A small helical binder on the Y62 face of a universal stress protein

The chemical problem at this site is that it asks for several things at once. The target is a universal stress protein from Chitinophagaceae, and the surface in question is built from a helix and nearby loops. Greasy or aromatic residues of the target, L10, M51, Y62, V63 and I67, sit among positive ones, R14, R60 and R112, and negative ones, D48, D55 and E58, with the polar N66 and Q70 at one end. A binder has to cover the greasy patches without burying a charge that has no partner.

Target sequence: MNKLIIATDLSEQRELLFNYALKLAEKMHAEVELMTIINKNIEYMPTDISMNFDDQWEARQYVANNILTQVKEQHPEVKSDVVVFIGDPKQDIINHAIESKATMIILGTHGRTGMSHTLIGSTAEYVVRHSPIPVLVVPMKNYVH

The binder was a minibinder of 63 residues, folded as three helices, and its second and third helices are the ones that matter here. For the starting sequence, the modelling did not settle on one way of docking. Structures and effects on binding alike were computed from models, and none of them has been tested by experiment.

Starting binder sequence: QSIEINDEIIKMLLELVKKAKSEGASEEEAVEAAIKYLMEQGPSLEQIYDIVRMVLKRIREEQ

Modelled complex:
Amino acid sequence: MNKLIIATDLSEQRELLFNYALKLAEKMHAEVELMTIINKNIEYMPTDISMNFDDQWEARQYVANNILTQVKEQHPEVKSDVVVFIGDPKQDIINHAIESKATMIILGTHGRTGMSHTLIGSTAEYVVRHSPIPVLVVPMKNYVH
Amino acid sequence: QSIEINDEIIKMLLELVKKAKSEGASEEEAVEAAIKYLMEQGPSLEQIYDIVRMVLKRIREEQ
Repeated sequence: MNKLIIATDLSEQRELLFNYALKLAEKMHAEVELMTIINKNIEYMPTDISMNFDDQWEARQYVANNILTQVKEQHPEVKSDVVVFIGDPKQDIINHAIESKATMIILGTHGRTGMSHTLIGSTAEYVVRHSPIPVLVVPMKNYVH
Repeated sequence: QSIEINDEIIKMLLELVKKAKSEGASEEEAVEAAIKYLMEQGPSLEQIYDIVRMVLKRIREEQ
């Protein structure tokens, strides 16, 4: 049975990724994991004298779960699960895909960094280079022109 | 266009969360309801992160 990992950083352009990938999953009769990994390497965000629960990790987890759950509920035609955790996107996308026996990983390019099509975000580049599982990369730039 | 973050919005969300918890919801379920409301109101994702962080802080300070 085909299982697709749709990995996202939840940037504003993620709707393009979801629309494409979930249509593909439906046509393939595939199961889906809607996944985001909150990058643990930004724990040094300047939250001077902040309380423990004032950690933006937790707020980001709540919001990520909400966004992905809404996508799941909006697409009942596809069997899907939501996966959110704090980690290293480069390693943990690949590791989770292997552990869950996924047959494909679907990523966007990177978010709003520059406007060049030749620049793939560091996470997508790493996953493409190191994944033992087929990787589909969806262009995330808005081609209105 | 973004919604201005102010004490009135934070207080309203705190009341939403408190009401949900009094009806048996976990903190996670109650915060989830507040996020759903915010997503419908149109603030940016970064604003939602900030609002949720402030709501969590206040919920836990009130014990």

Step 1 made the mutation E27->Q, near the start of the binder's second helix. The modelled interaction got stronger, and Q27 was carried forward into the parent sequence. We had no reliable contacts for E27, because the starting complex was not placed with confidence, and Q27 itself made no lasting contact with the target. The contacts therefore don't explain the gain. One possible reason is charge: glutamine is about the size of glutamate but neutral, and the target's acidic E58 lies in this area.

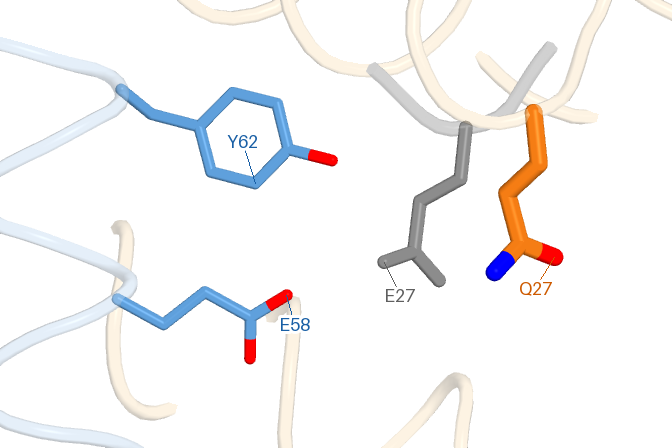
The mutation E27->Q with the target's E58 and Y62; the old side chain is gray, the new one orange and the target's residues blue. Dashes in these pictures mark polar contacts in a single prediction; some don't hold up in repeat predictions, and the text doesn't count them.

Step 2 made two mutations together in the third helix, R53->G and L56->E. The modelled interaction got far weaker, and the parent sequence stayed as it was. In the parent, R53 lay against the target's M51, Q56 and A59, while L56 covered E58, A59 and Y62. The double mutant had no dependable placement, so its new contacts can't be read. L56->E put a negative charge where a greasy side chain had been, close to the target's own E58, which probably hurt. The two changes came as a pair, though, and the loss can't be divided between them.

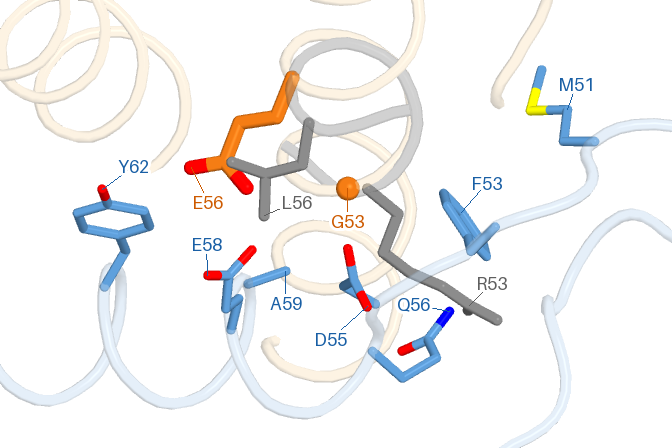
The mutations R53->G and L56->E, with target residues including M51, Q56, E58, A59 and Y62.

Step 3 made the mutation D50->Q, also in the third helix. The modelled interaction got weaker, and D50 stayed. The aspartate had only grazed the target's T47 and M51, and the glutamine held no lasting contact at all. So little contact was lost that the contacts alone don't account for the result. Losing a negative charge on a surface that holds several arginines may have played a part.

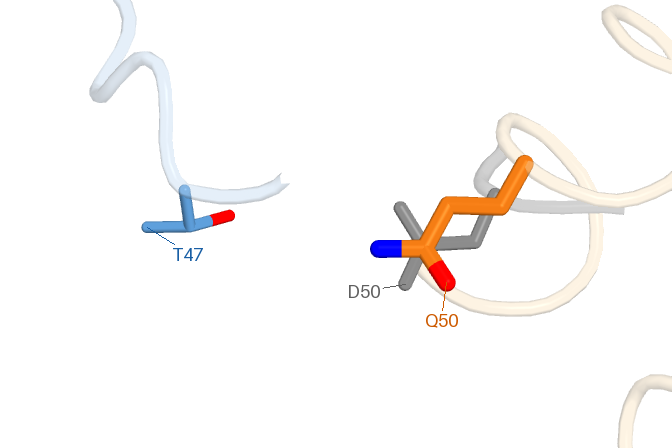
The mutation D50->Q beside the target's T47.

Step 4 made the mutation R53->A, at a position we had already met in step 2. This time the modelled interaction got stronger, and A53 joined the parent sequence. The long arginine had rested on the target's M51, Q56 and A59; the short alanine rested on D55 and Q56. Elsewhere in the binder, L45 now reached the target's L10, and D50 touched T47 and formed a hydrogen bond to Q56. A likely reading is that a smaller side chain at 53 let the neighbouring residues meet the target better.

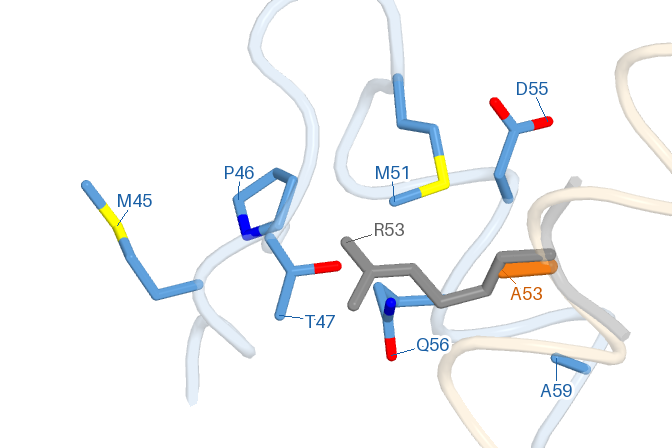
The mutation R53->A, with target residues including M51, D55, Q56 and A59.

Step 5 made the mutation Y49->E, one turn of helix before A53. The modelled interaction got stronger again, and E49 was carried forward. Y49 had lain over the target's R60 and V63. E49 kept both of those contacts and added salt bridges to R60 and R112. There were costs nearby: the binder's E46 gave up its salt bridge with R60, I48 lost most of its hold on V63, and D50 let go of T47. L45, on the other hand, gained contact with the target's V63, I67 and R112. The simplest inference is that a negative side chain suits a spot between two arginines.

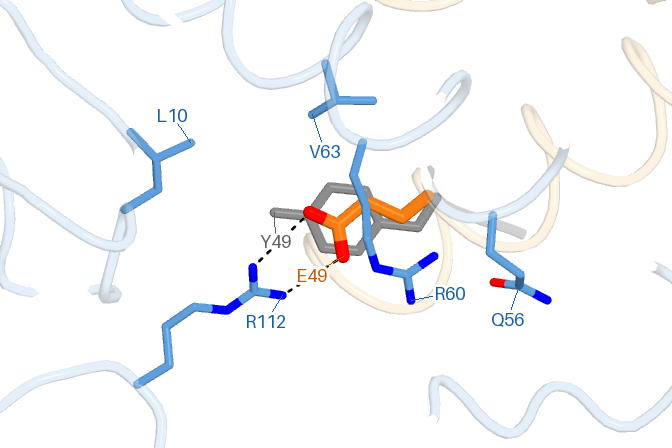
The mutation Y49->E, with target residues including R60, V63 and R112.

Step 6 made the mutation I48->Q, right beside the new glutamate. The modelled interaction got weaker, and I48 stayed. This is a useful case, because the mutated residue itself made more contact than before: I48 had only brushed the target's V63, while Q48 lay firmly against it. The losses were elsewhere. L45 came away from V63 and I67, and D50 lost a salt bridge with R60. Perhaps a polar side chain was a poor match for greasy V63, but the wider shift in contacts may matter as much.

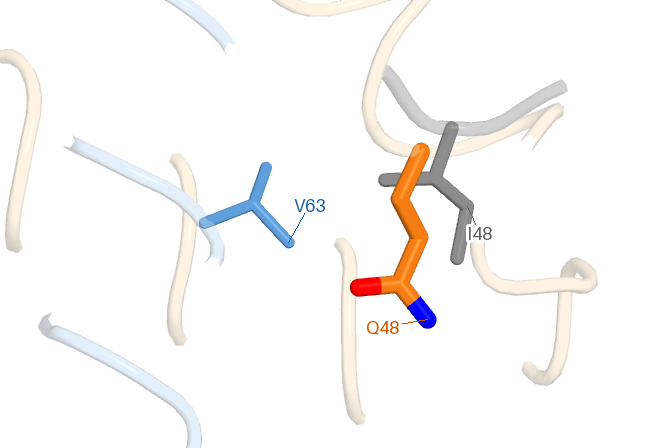
The mutation I48->Q beside the target's V63.

Step 7 moved to the second helix and made the mutation I35->S. The modelled interaction got far weaker, and I35 stayed. In the parent sequence, I35 sat against the target's Y62, V63 and N66, at the heart of the greasy patch. S35 swapped all of that for one hydrogen bond to N66. Serine is small and polar, so it probably could not replace the greasy surface that isoleucine had offered to Y62 and V63.

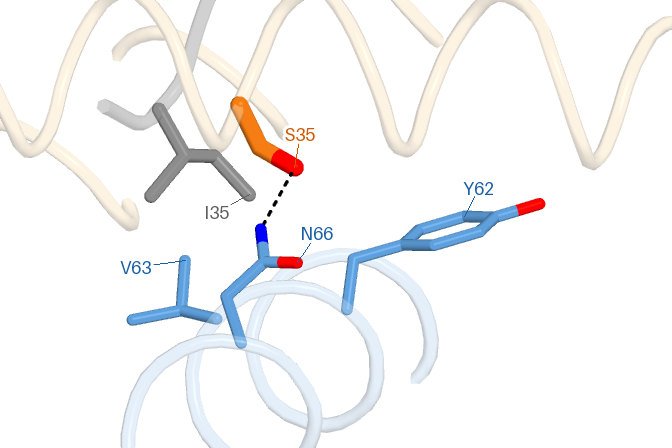
The mutation I35->S with the target's Y62, V63 and N66.

Step 8 returned to position 53 with the mutation A53->L. The modelled interaction got far weaker, and the alanine stayed. A53 had nestled against the target's M51 and Q56. With leucine there, the model gave no trustworthy docking, so we can't list what L53 touched. Taken with step 4, where arginine gave way to alanine with a gain, this suggests that there is little room at 53 for a larger side chain, whether charged or greasy.

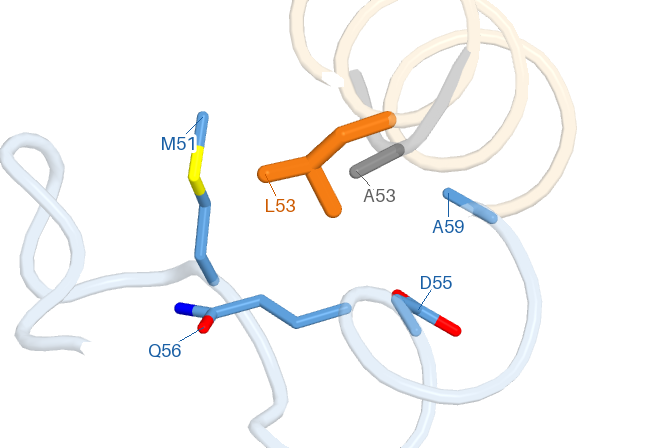
The mutation A53->L with the target's M51, D55, Q56 and A59.

Step 9 went back to position 48 with the mutation I48->Y. The modelled interaction got far weaker, and I48 stayed once more. The isoleucine's light touch on the target's V63 was the only contact to lose, and the tyrosine variant had no settled placement to compare it with. Tyrosine is much bulkier than isoleucine, and bulk is the likeliest objection, though the contacts can't confirm it.

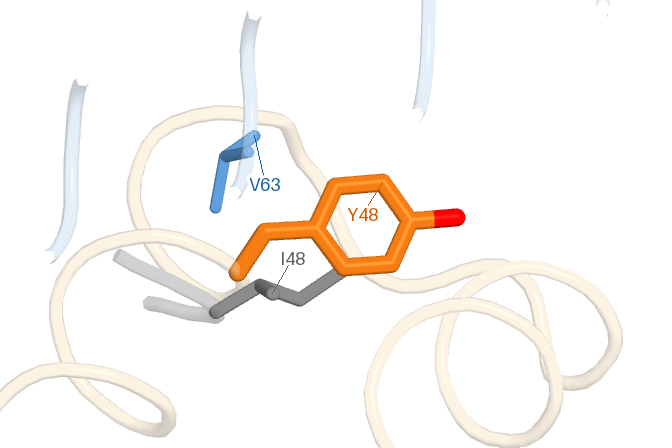
The mutation I48->Y beside the target's V63.

Step 10 made two mutations in the third helix, E46->K and M54->I. The modelled interaction got far weaker, and neither was kept. E46 had lightly touched the target's R112; K46 turned up against the target's Y44 instead. M54 had rested on M51, and I54 held nothing steadily. The binder's L45 also lost V63 and I67, and E49 lost its salt bridge with R60. Placing a positive lysine near the positive R112 was probably unhelpful, but the pair was never separated, so M54->I may share the blame.

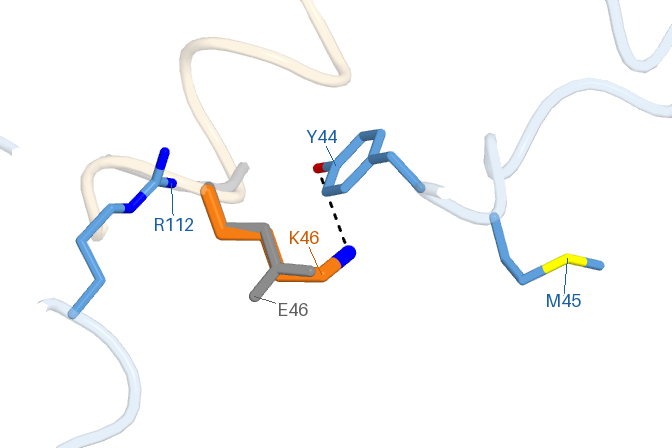
The mutation E46->K with the target's Y44, M45 and R112.

Step 11 made another pair in the third helix, V52->F and K57->H. The modelled interaction got far weaker, and the parent sequence was unchanged. V52 had lain on the target's A59, while K57 had covered S50 and M51 and formed a hydrogen bond to S50. Neither new residue could be placed reliably. Phenylalanine may simply have been too large against A59, and histidine is shorter than lysine, but this step can't tell us which change mattered more.

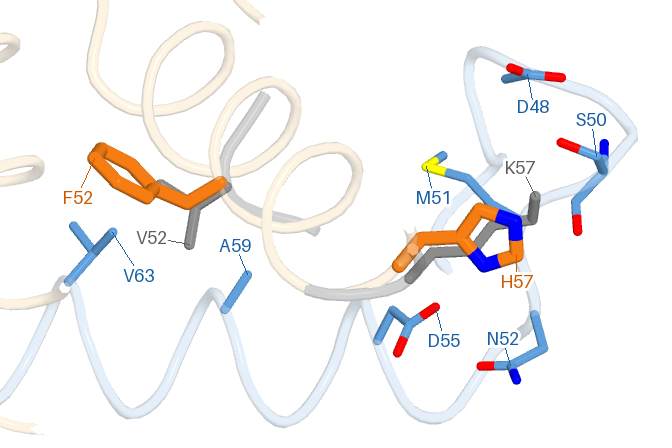
The mutations V52->F and K57->H, with target residues including D48, S50, M51 and A59.

Step 12 made one mutation in each helix, Q27->F and M54->N. The modelled interaction got weaker, and both were left behind. Q27 had skimmed the target's E58 and Y62, and F27 settled more fully on Y62. N54 kept the contact with M51 that M54 had made. E46 even gained a salt bridge with R112, although D50 lost its own with R60. The local contacts looked about as good as before or better, so they don't explain the drop. The lost salt bridge is one candidate.

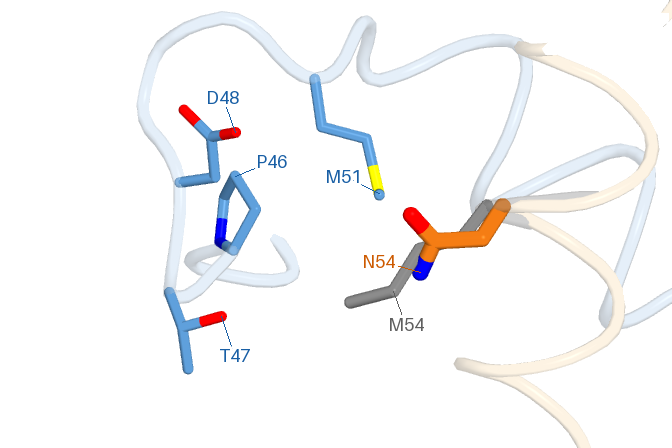
The mutation M54->N, with target residues including T47, D48 and M51.

Step 13 also spanned both helices, with K36->F and K57->E. The modelled interaction got far weaker, and both lysines stayed. K36 had just reached the target's N66, and K57 was again the residue bonded to S50 and resting on M51. The variant had no dependable docking, so its own contacts are unknown. K57->E reversed a charge close to the target's acidic D48, and repulsion there is a reasonable suspicion. K36->F may have contributed as well.

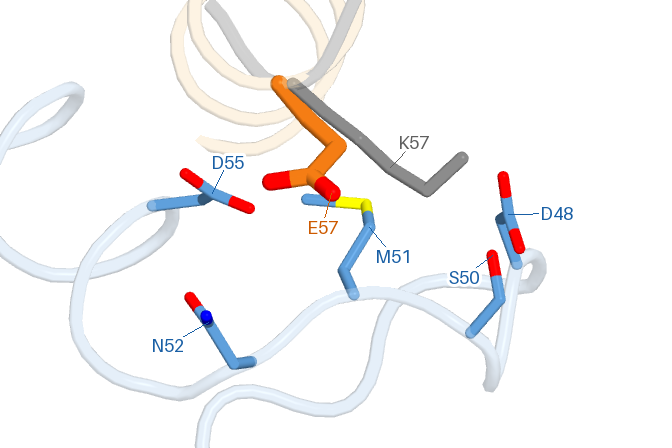
The mutation K57->E, laid onto the earlier design's pose, with target residues including D48, S50, M51 and D55.

Step 14 made the mutations E32->N, in the second helix, and L45->V, near the start of the third. The modelled interaction got stronger, and both were carried forward. E32 had barely met the target's N66, whereas N32 formed a hydrogen bond to it through its backbone. L45 had spread over L10, V63, I67 and R112, and the shorter V45 kept only I67. By count of contacts, the valine looks like a loss, so the gain is not fully explained. Removing the charge at 32 may have helped, but the two were not tested apart.

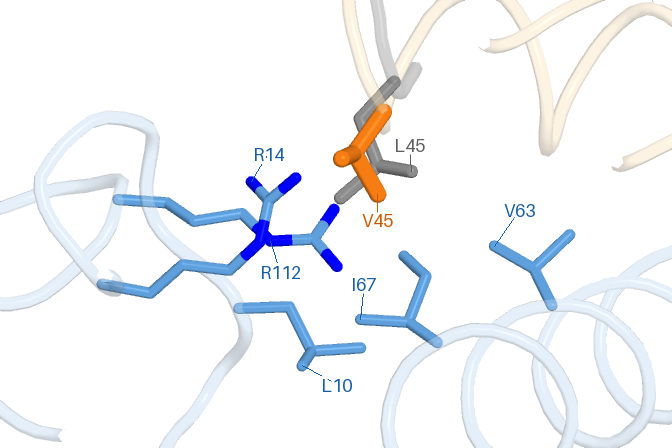
The mutation L45->V with the target's L10, R14, V63, I67 and R112.

Step 15 made two mutations on the second helix, K36->N and M39->Q. The modelled interaction got stronger, and both joined the parent sequence. K36 had scarcely touched the target's N66, and M39 had lain on I67. Afterwards N36 and Q39 each formed hydrogen bonds to both N66 and Q70, and Q27 gained one to Y62. The plain inference is that polar side chains matched this polar end of the site, though the pair shares the credit.

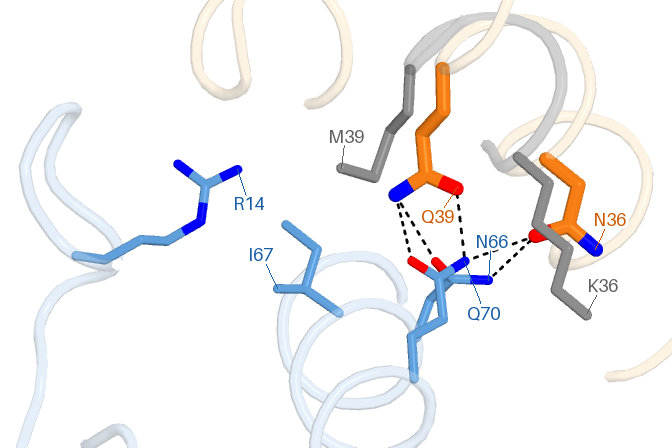
The mutations K36->N and M39->Q with the target's R14, N66, I67 and Q70.

Step 16 made the mutation V31->T, in the second helix. The modelled interaction stayed about the same, and V31 was kept. Both side chains rested on the target's Y62, and the two are close in size, which fits the flat result. Around them, Q27 exchanged its hydrogen bond to Y62 for one to E58, and K57 lost its links to D48 and S50, with no clear net effect.

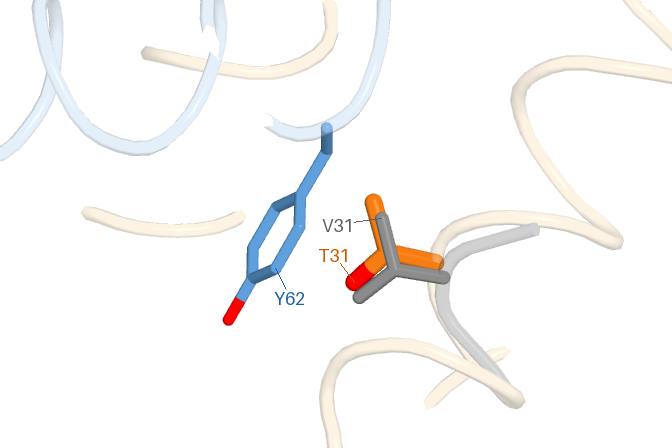
The mutation V31->T beside the target's Y62.

The best design overall was therefore the parent sequence from step 15, with E27->Q, E32->N, K36->N, M39->Q, L45->V, Y49->E and R53->A. Its modelled interaction was far stronger than that of the starting sequence, and its docking was now predicted with confidence.

Final binder sequence: QSIEINDEIIKMLLELVKKAKSEGASQEEAVNAAINYLQEQGPSVEQIEDIVAMVLKRIREEQ

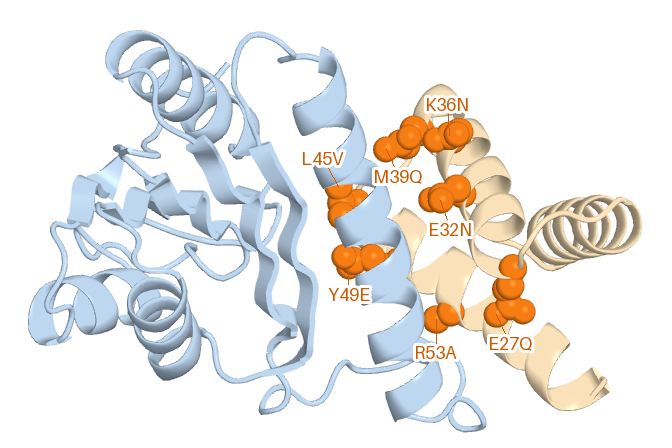
The whole final complex, with the target in pale blue, the binder in pale orange, and the side chains that differ from the start as orange spheres.

So what did this target want from a binder, as far as the predictions go? On the second helix, they favored a greasy I35 against the target's Y62 and V63, with V31 or a similar-sized threonine beside it on Y62. Toward N66 and Q70 they favored neutral polar side chains, N32, N36 and Q39, though these arrived in pairs. At 27, neutral glutamine was favored over glutamate.

On the third helix, they favored a negative E49 facing R60 and R112, and a small alanine at 53, where arginine and leucine both did less well. I48 was favored over glutamine and tyrosine despite its slight contact, and D50 over glutamine. L56 covering Y62 and A59, K57 near D48 and S50, V52 on A59 and M54 on M51 all belonged to the predicted interface, but their replacements were only tried in pairs, so the case for each is weaker.

What the predictions advise against is bulk at 48 and 53 and the loss of greasy surface at 35. More tentatively, they advise against a positive charge near R112 and a negative one near D48 or E58. They also carry a caution: in steps 6 and 12, a mutated residue gained contact while the modelled interaction got weaker, so a single new contact is worth less than the whole surface around it.